An aspartate on one of its helices, flanked by leucines and methionines, is the most distinctive residue of the binding site on this DUF4258 domain-containing protein from Erysipelotrichales. The binder is a nanobody, numbered sequentially along its chain rather than by an antibody scheme. All structures here are computed, and every change in binding reflects how a model rates the predicted interface, with nothing measured.

Target sequence: MDLTSKVKEIRKFAKFGLVQFSKHCHERGLERGLSQLMILDMLTDNNNTIAQYKEHYKGANHPSYVILAKCHQNKKYYHIVIYEEVSALGGRKFSVSTVYQPSQNYFSHNGRYLKKKKDRLTTAHH

Starting nanobody: QVQLQESGGGLVQAGGSLRLSCAASGNTSNILTMGWYRQAPGKERELVASIGYSGRKDYADSVKGRFTISRDNAKNTVYLQMNSLKPEDTAVYYCAAIVVRGLGSYGRVEGVEIYWGQGTQVTVSS

Predicted starting complex, target first:
Amino acid sequence: MDLTSKVKEIRKFAKFGLVQFSKHCHERGLERGLSQLMILDMLTDNNNTIAQYKEHYKGANHPSYVILAKCHQNKKYYHIVIYEEVSALGGRKFSVSTVYQPSQNYFSHNGRYLKKKKDRLTTAHH
Amino acid sequence: QVQLQESGGGLVQAGGSLRLSCAASGNTSNILTMGWYRQAPGKERELVASIGYSGRKDYADSVKGRFTISRDNAKNTVYLQMNSLKPEDTAVYYCAAIVVRGLGSYGRVEGVEIYWGQGTQVTVSS
Repeated sequence: MDLTSKVKEIRKFAKFGLVQFSKHCHERGLERGLSQLMILDMLTDNNNTIAQYKEHYKGANHPSYVILAKCHQNKKYYHIVIYEEVSALGGRKFSVSTVYQPSQNYFSHNGRYLKKKKDRLTTAHH
Repeated sequence: QVQLQESGGGLVQAGGSLRLSCAASGNTSNILTMGWYRQAPGKERELVASIGYSGRKDYADSVKGRFTISRDNAKNTVYLQMNSLKPEDTAVYYCAAIVVRGLGSYGRVEGVEIYWGQGTQVTVSS
């Protein structure tokens, strides 16, 4: 998977308003002080990276991506979880599943790099 | 709809400074990005600086280090501080706002619309 090309594609979709949000994502965003508008703006940032990629979710063939993005207003980093979907008309779209601050137990460098198993905190749980 | 009111343009000598303001009014709740574009005679309109809802800032290379964009969220107003002005900065400067449609509870983003100000002339004399 070319993750550099994929993050550029996600930014393009965000800039054209081709991103949707679940009720779960909206509720979690409010708990964390993040509106949907703020999350959408963060997705347009040229500095975003993909911290994690998964080919399947719960057995479905829906690739998912953990985007590392910065909120410049509060200067915090977030993981934004996005799933790739094919619409009923055959077009491609992205759905934001959830947003949270990166786990220090599993990620280093403000959420950029997944830690090796030996470097992970032994008691961490999601 | 969104209305944009620009101010602060004028005539200034090279090396001088100007501060542009752009106040947004109307249905401002879904403004994703505000910014400044400029157009000199015989040239295409180009991005000068923009600021996103999350505080993300972008600048054209030709103005980095000389121009600073900022925002007053309470007033829905963006400012462009223009220092060390050069004759090649001479142009009509346009405020722009990118507005997202379809945000809400867990709404579908339905694209974007761009609103423009009337433009303000900036002239930098030798």

That aspartate is the target's D41. In the starting model, the nanobody's CDR2 surrounds it with Y53, S54 and R56, while L32 of CDR1 and V100 of CDR3 lie against the target's L37 and L40. The rest of CDR3 stretches toward the target's strand around F21. Each mutant is built on the working design, the best so far, and compared with it.

L32Y ranks far worse. The binder's L32 nestles against target residues L37, L40 and D41, but with tyrosine the model finds no reliable placement for the nanobody. A large ring with a polar tip probably fits poorly where leucine meets leucine, so L32 stays.

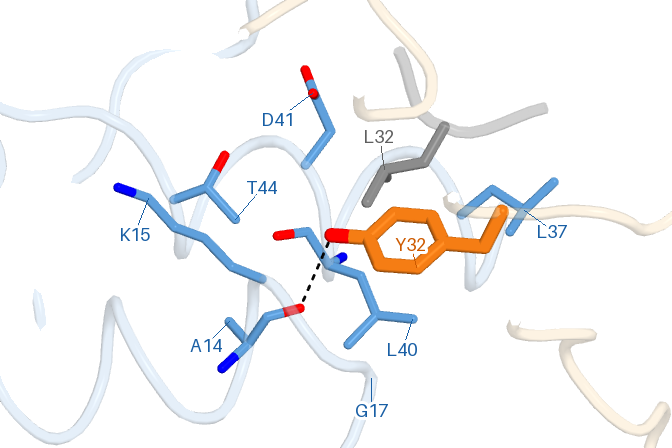
L32Y near the target's L37, L40 and D41, with the old side chain in gray, the new one in orange and target residues in blue. The close-ups each come from a single predicted structure, whose polar contacts are dashed; a bond that most other predictions lack is treated as absent in the text.

For N30R+G52N, predicted affinity is much lower. The binder's N30, in CDR1, only grazes the target's L37, and G52, in CDR2, only grazes D41. The mutant has no dependable bound structure to inspect. Adding a side chain at position 52 might crowd the loop around D41, but either mutation could be responsible, and both are dropped.

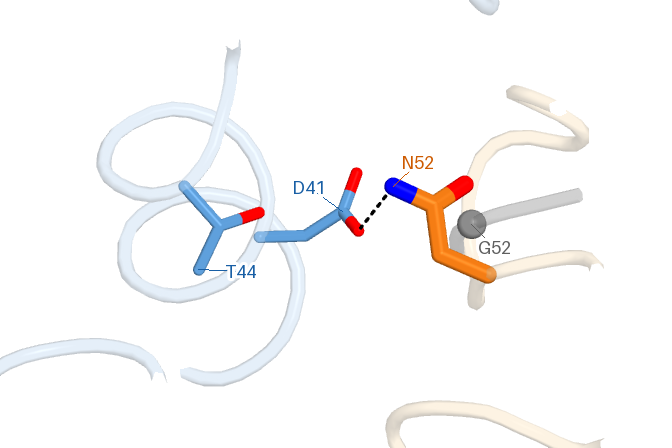
G52N beside the target's D41 and T44.

S54H+S105I leaves the ranking about the same. The binder's S54 hydrogen-bonds to the target's D41 and pairs backbone to backbone with H72 and Q73. Histidine preserves this, adds a hydrogen bond to D45 and reaches M42 and C71, while the binder's R56 shifts its salt bridge from D41 to D45. In CDR3, I105 loses the backbone hydrogen bonds that serine makes to the target's H26 and Q36. Gains and losses may cancel, or neither may matter much. The working design is unchanged.

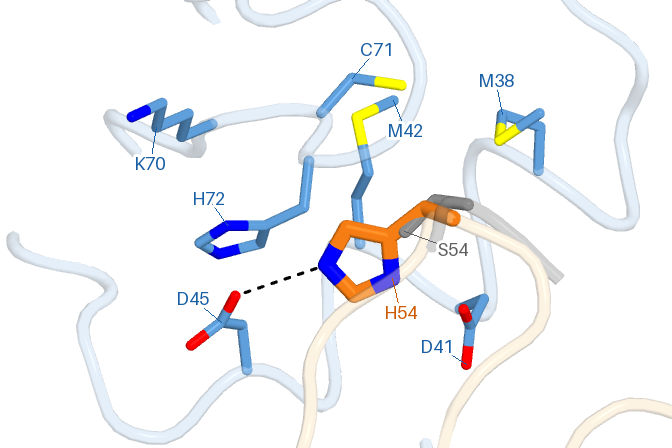
S54H among the target's D41, M42, D45, C71 and H72.

The predicted effect of L103R is neutral. L103, in CDR3, rests on the target's Q36 and L37, whereas arginine finds no lasting partner. Elsewhere, the binder's Y106 picks up the target's H26 and V100 lets go of L40. The leucine's contacts seem dispensable in this setting, but arginine offers no advantage and is not kept.

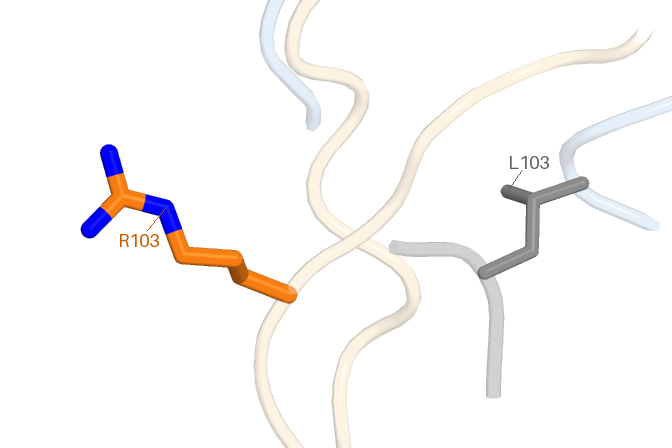
L103R, with the old binder laid onto the new pose and no target residue near enough to draw.

Y53R+V100L has a strongly negative predicted effect. The binder's Y53 covers the target's L37, M38 and D41, and V100 touches L37 and L40. With both replaced, the model cannot settle on a complex. Arginine might look like a partner for D41, but it removes a ring from a largely hydrophobic surface, and leucine may be too bulky at position 100. The two effects cannot be separated, and neither mutation is retained.

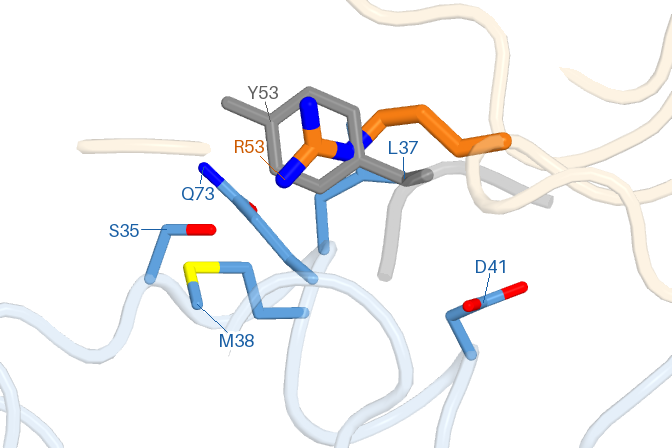
Y53R near the target's L37, M38 and D41.

G107F ranks better. Glycine at this CDR3 position just brushes the target's F21 and Q36. Phenylalanine contacts S22 and forms a backbone-to-backbone hydrogen bond with F21, and the binder's neighboring Y106 gains contact with H26. Since the new bond uses main-chain atoms, the benefit may come partly from replacing a flexible glycine and steadying the loop along the target's strand. F107 joins the working design.

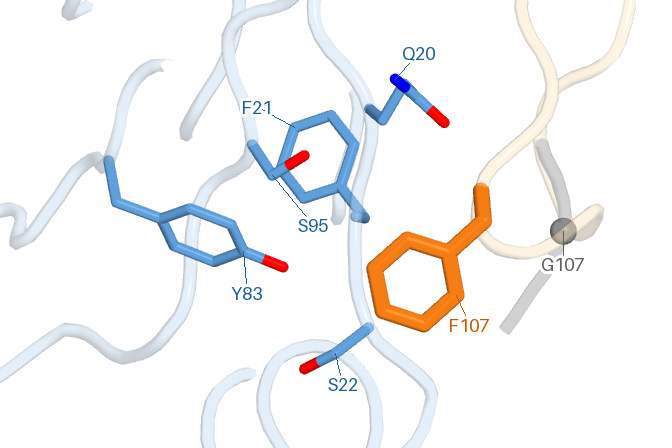
G107F by the target's Q20, F21 and S22, with the old binder laid onto the new pose.

With S54R, predicted affinity is far lower. The serine's hydrogen bonds to the target's D41, H72 and Q73 give way to a complex too uncertain to interpret. A positive charge beside an aspartate sounds attractive, but arginine is probably too long for the space between the target's helix and its H72 loop. Serine remains.

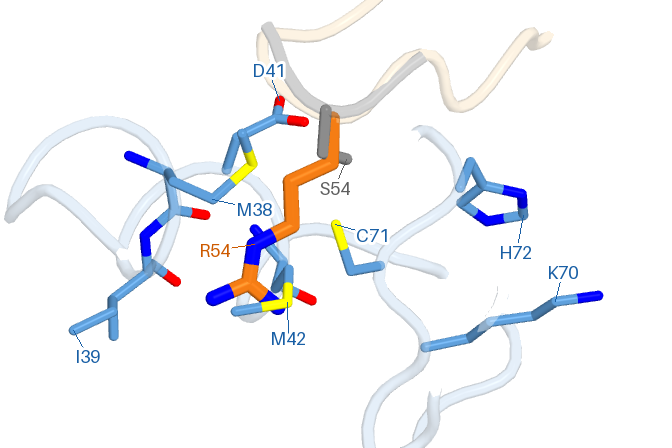
S54R near the target's D41, M42, C71 and H72, with the mutant laid onto the earlier design's pose.

L32V+D58F also ranks much worse. Valine shortens the binder side chain that meets the target's L37, L40 and D41, and phenylalanine replaces a CDR2 aspartate in faint contact with the target's N46. No trustworthy binding mode emerges. Together with L32Y, this suggests that position 32 is sensitive to size and shape, although D58F could account for the loss here. Both are discarded.

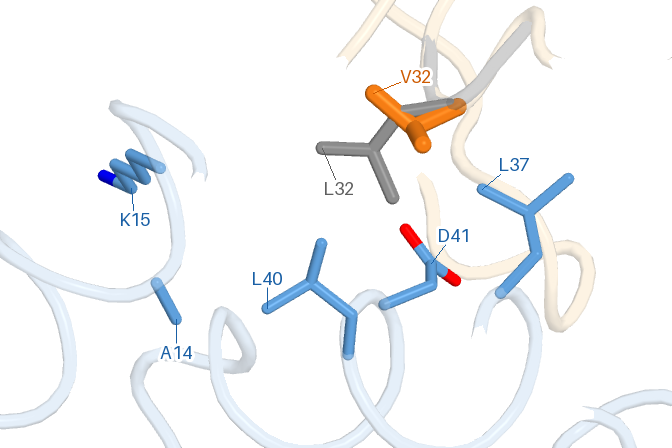
L32V facing the target's L37, L40 and D41, with the mutant laid onto the earlier design's pose.

The predicted effect of R56H is positive. The binder's R56 forms a salt bridge with the target's D41 and a hydrogen bond with T44. Histidine gives up the salt bridge but hydrogen-bonds to both the side chain and backbone of D41, keeps the bond to T44, and lies against D41, T44 and D45. Nearby, the binder's S54 gains contact with the target's C71, and D58 now hydrogen-bonds to N46. A compact polar ring seems to suit this helix better than a long charged chain, perhaps by letting CDR2 sit more snugly. H56 is carried forward.

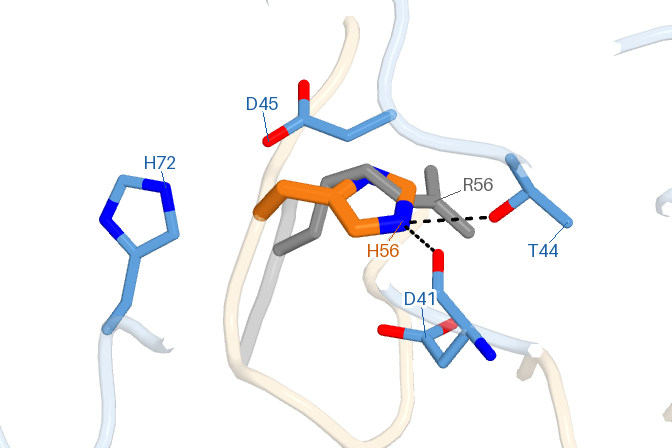
R56H alongside the target's D41, T44, D45 and H72.

D58E+S105T makes little difference to predicted affinity. The longer glutamate loses the hydrogen bond from the binder's D58 to the target's N46 and only skims K15 and N46. Threonine at 105, like the serine in the working design, hardly engages the target. The N46 bond therefore looks like a minor contribution, and the pair is not adopted.

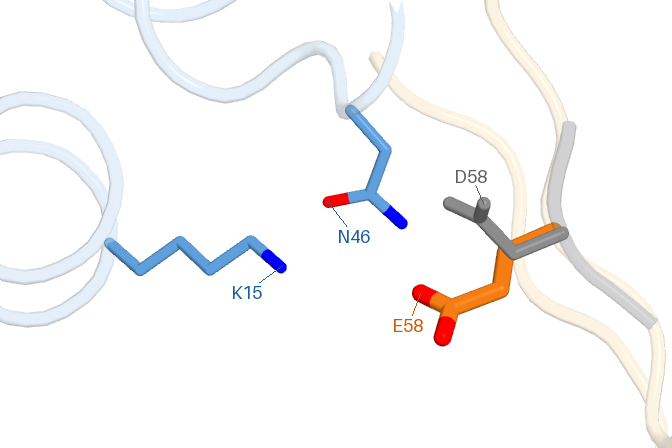
D58E near the target's K15 and N46.

F107W ranks level with the working design. The binder's F107 has its backbone hydrogen bond to the target's F21, while tryptophan lacks that bond and instead spreads over F21, Q36, L37 and L40. Broader hydrophobic contact plausibly makes up for the loss. Either aromatic residue serves in the model, and phenylalanine stays.

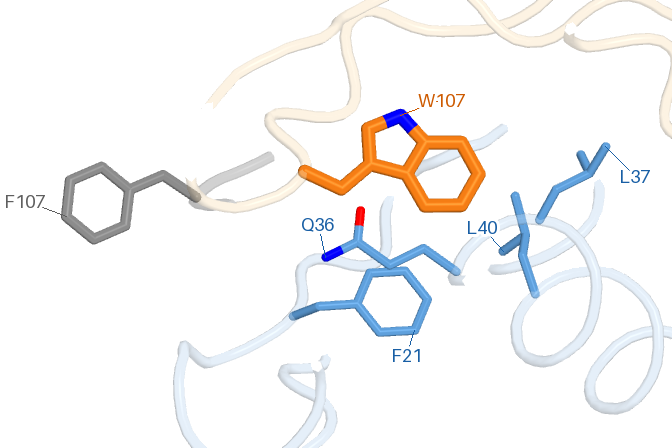
F107W against the target's F21, Q36, L37 and L40, with the old binder laid onto the new pose.

S105A has essentially no predicted effect. By now the binder's S105 makes only a glancing contact with the target's Q36, and alanine makes no consistent contact at all. This single mutation suggests that the hydroxyl contributes little, in line with the neutral pairs containing isoleucine or threonine here. S105 is left in place.

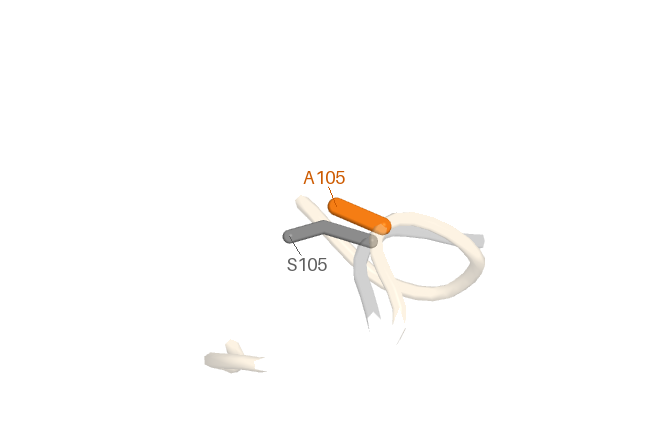
S105A, with no target residue close enough to be shown.

S54Q ranks far worse. Glutamine still hydrogen-bonds to the target's D41 and reaches the backbone of M38, H72 and Q73. However, the main-chain pairing that the binder's S54 makes with H72 and Q73 is gone, as is the contact with C71. The longer side chain may push the two loops out of register. Histidine preserved that pairing, so size alone is an unlikely explanation, and long, flexible side chains such as glutamine and arginine seem to be the difficulty. The working design keeps S54.

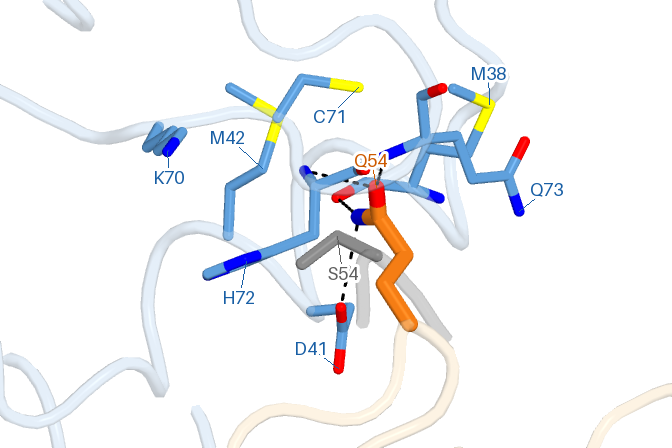
S54Q among the target's M38, D41, C71, H72 and Q73.

Predicted affinity is higher for Y106S+V112M, both in CDR3. The binder's V112 touches only the target's F16, whereas methionine extends across K15, F16 and G17. Serine at 106 abandons the tyrosine's contact with the target's H26, but the binder's F107 now meets K23 and H26, and L103 reaches F21. Methionine's reach may help, and removing the tyrosine may free room for F107. Neither mutation is tested alone, so the credit belongs to the pair, and both enter the working design.

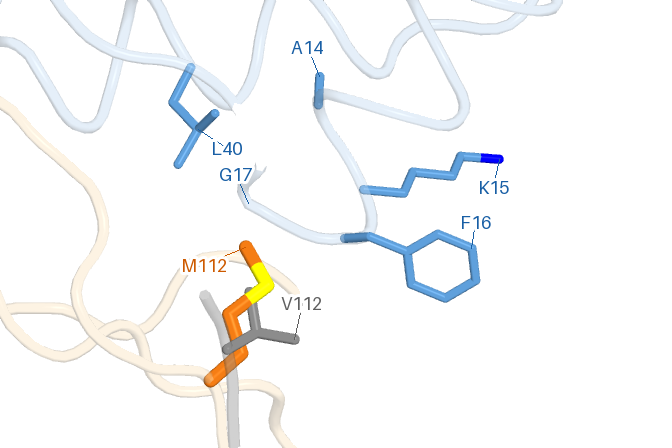
V112M next to the target's K15, F16 and G17.

For H56R+M112I, the predicted effect is negative. Arginine at binder position 56 restores the salt bridge to the target's D41 but loses histidine's hydrogen bonds to that residue. Isoleucine at 112 holds on to the target's F16 and G17 while losing K15. The earlier R56H result suggests that the reversal explains at least part of the decline, and isoleucine's share is unknown. H56 and M112 remain.

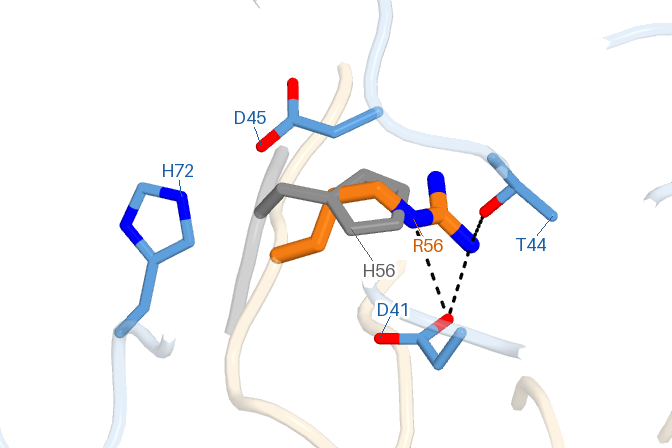
H56R beside the target's D41, T44, D45 and H72.

Y53H ranks about the same. Like the binder's tyrosine, histidine lies against the target's L37, M38 and D41 and makes backbone hydrogen bonds to D41 and Q73. The neighboring S54 gains a contact with the target's M38. A smaller ring apparently does the same job, and Y53 is retained.

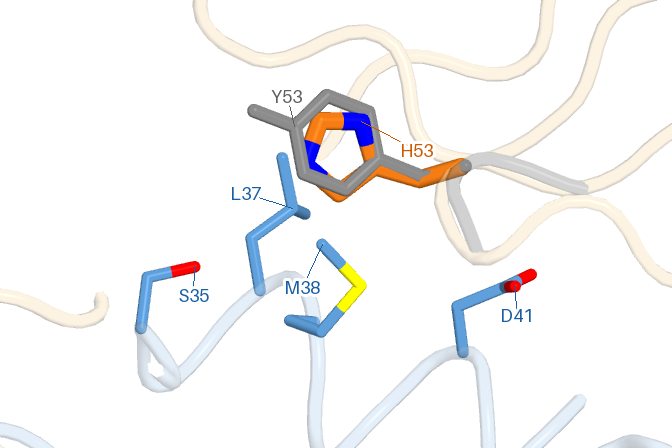
Y53H over the target's L37, M38 and D41.

The best design overall carries R56H+Y106S+G107F+V112M. It ranks far better than the starting nanobody, and its interface is predicted with confidence.

Final sequence: QVQLQESGGGLVQAGGSLRLSCAASGNTSNILTMGWYRQAPGKERELVASIGYSGHKDYADSVKGRFTISRDNAKNTVYLQMNSLKPEDTAVYYCAAIVVRGLGSSFRVEGMEIYWGQGTQVTVSS

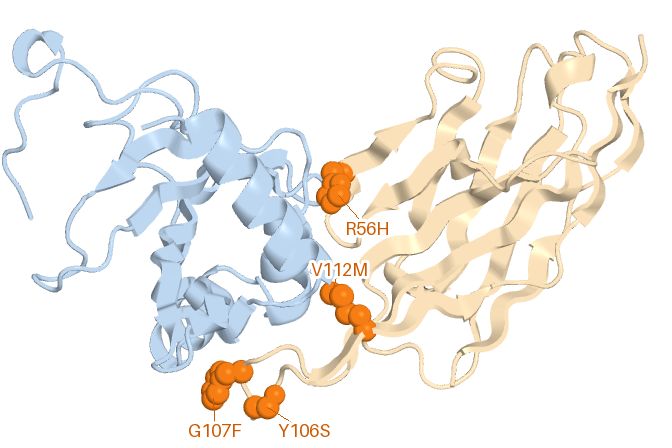
The whole final complex, with the target in pale blue, the binder in pale orange and the side chains that differ from the start as orange spheres.

For this target, the predictions favor a close-fitting CDR2 that surrounds D41 with hydrogen bonds. That means a ring at binder position 53, tyrosine or histidine, over the target's L37 and M38, serine at 54 to preserve the backbone pairing with H72 and Q73, and histidine at 56 against D41, T44 and D45. Leucine at binder position 32 suits the target's L37 and L40, with V100 alongside. In CDR3, the predictions favor an aromatic residue at 107 near the target's F21, and methionine at 112 over K15 to G17 in combination with serine at 106. Position 105 appears permissive.

The predictions disfavor tyrosine at 32 and long, flexible side chains at 54, and they give reason for caution at 30, 52 and 100, which were changed only within strongly unfavorable pairs. They also argue against reaching for arginine simply because the site contains an aspartate: around the target's D41, modelled fit appears to count for more than opposite charge.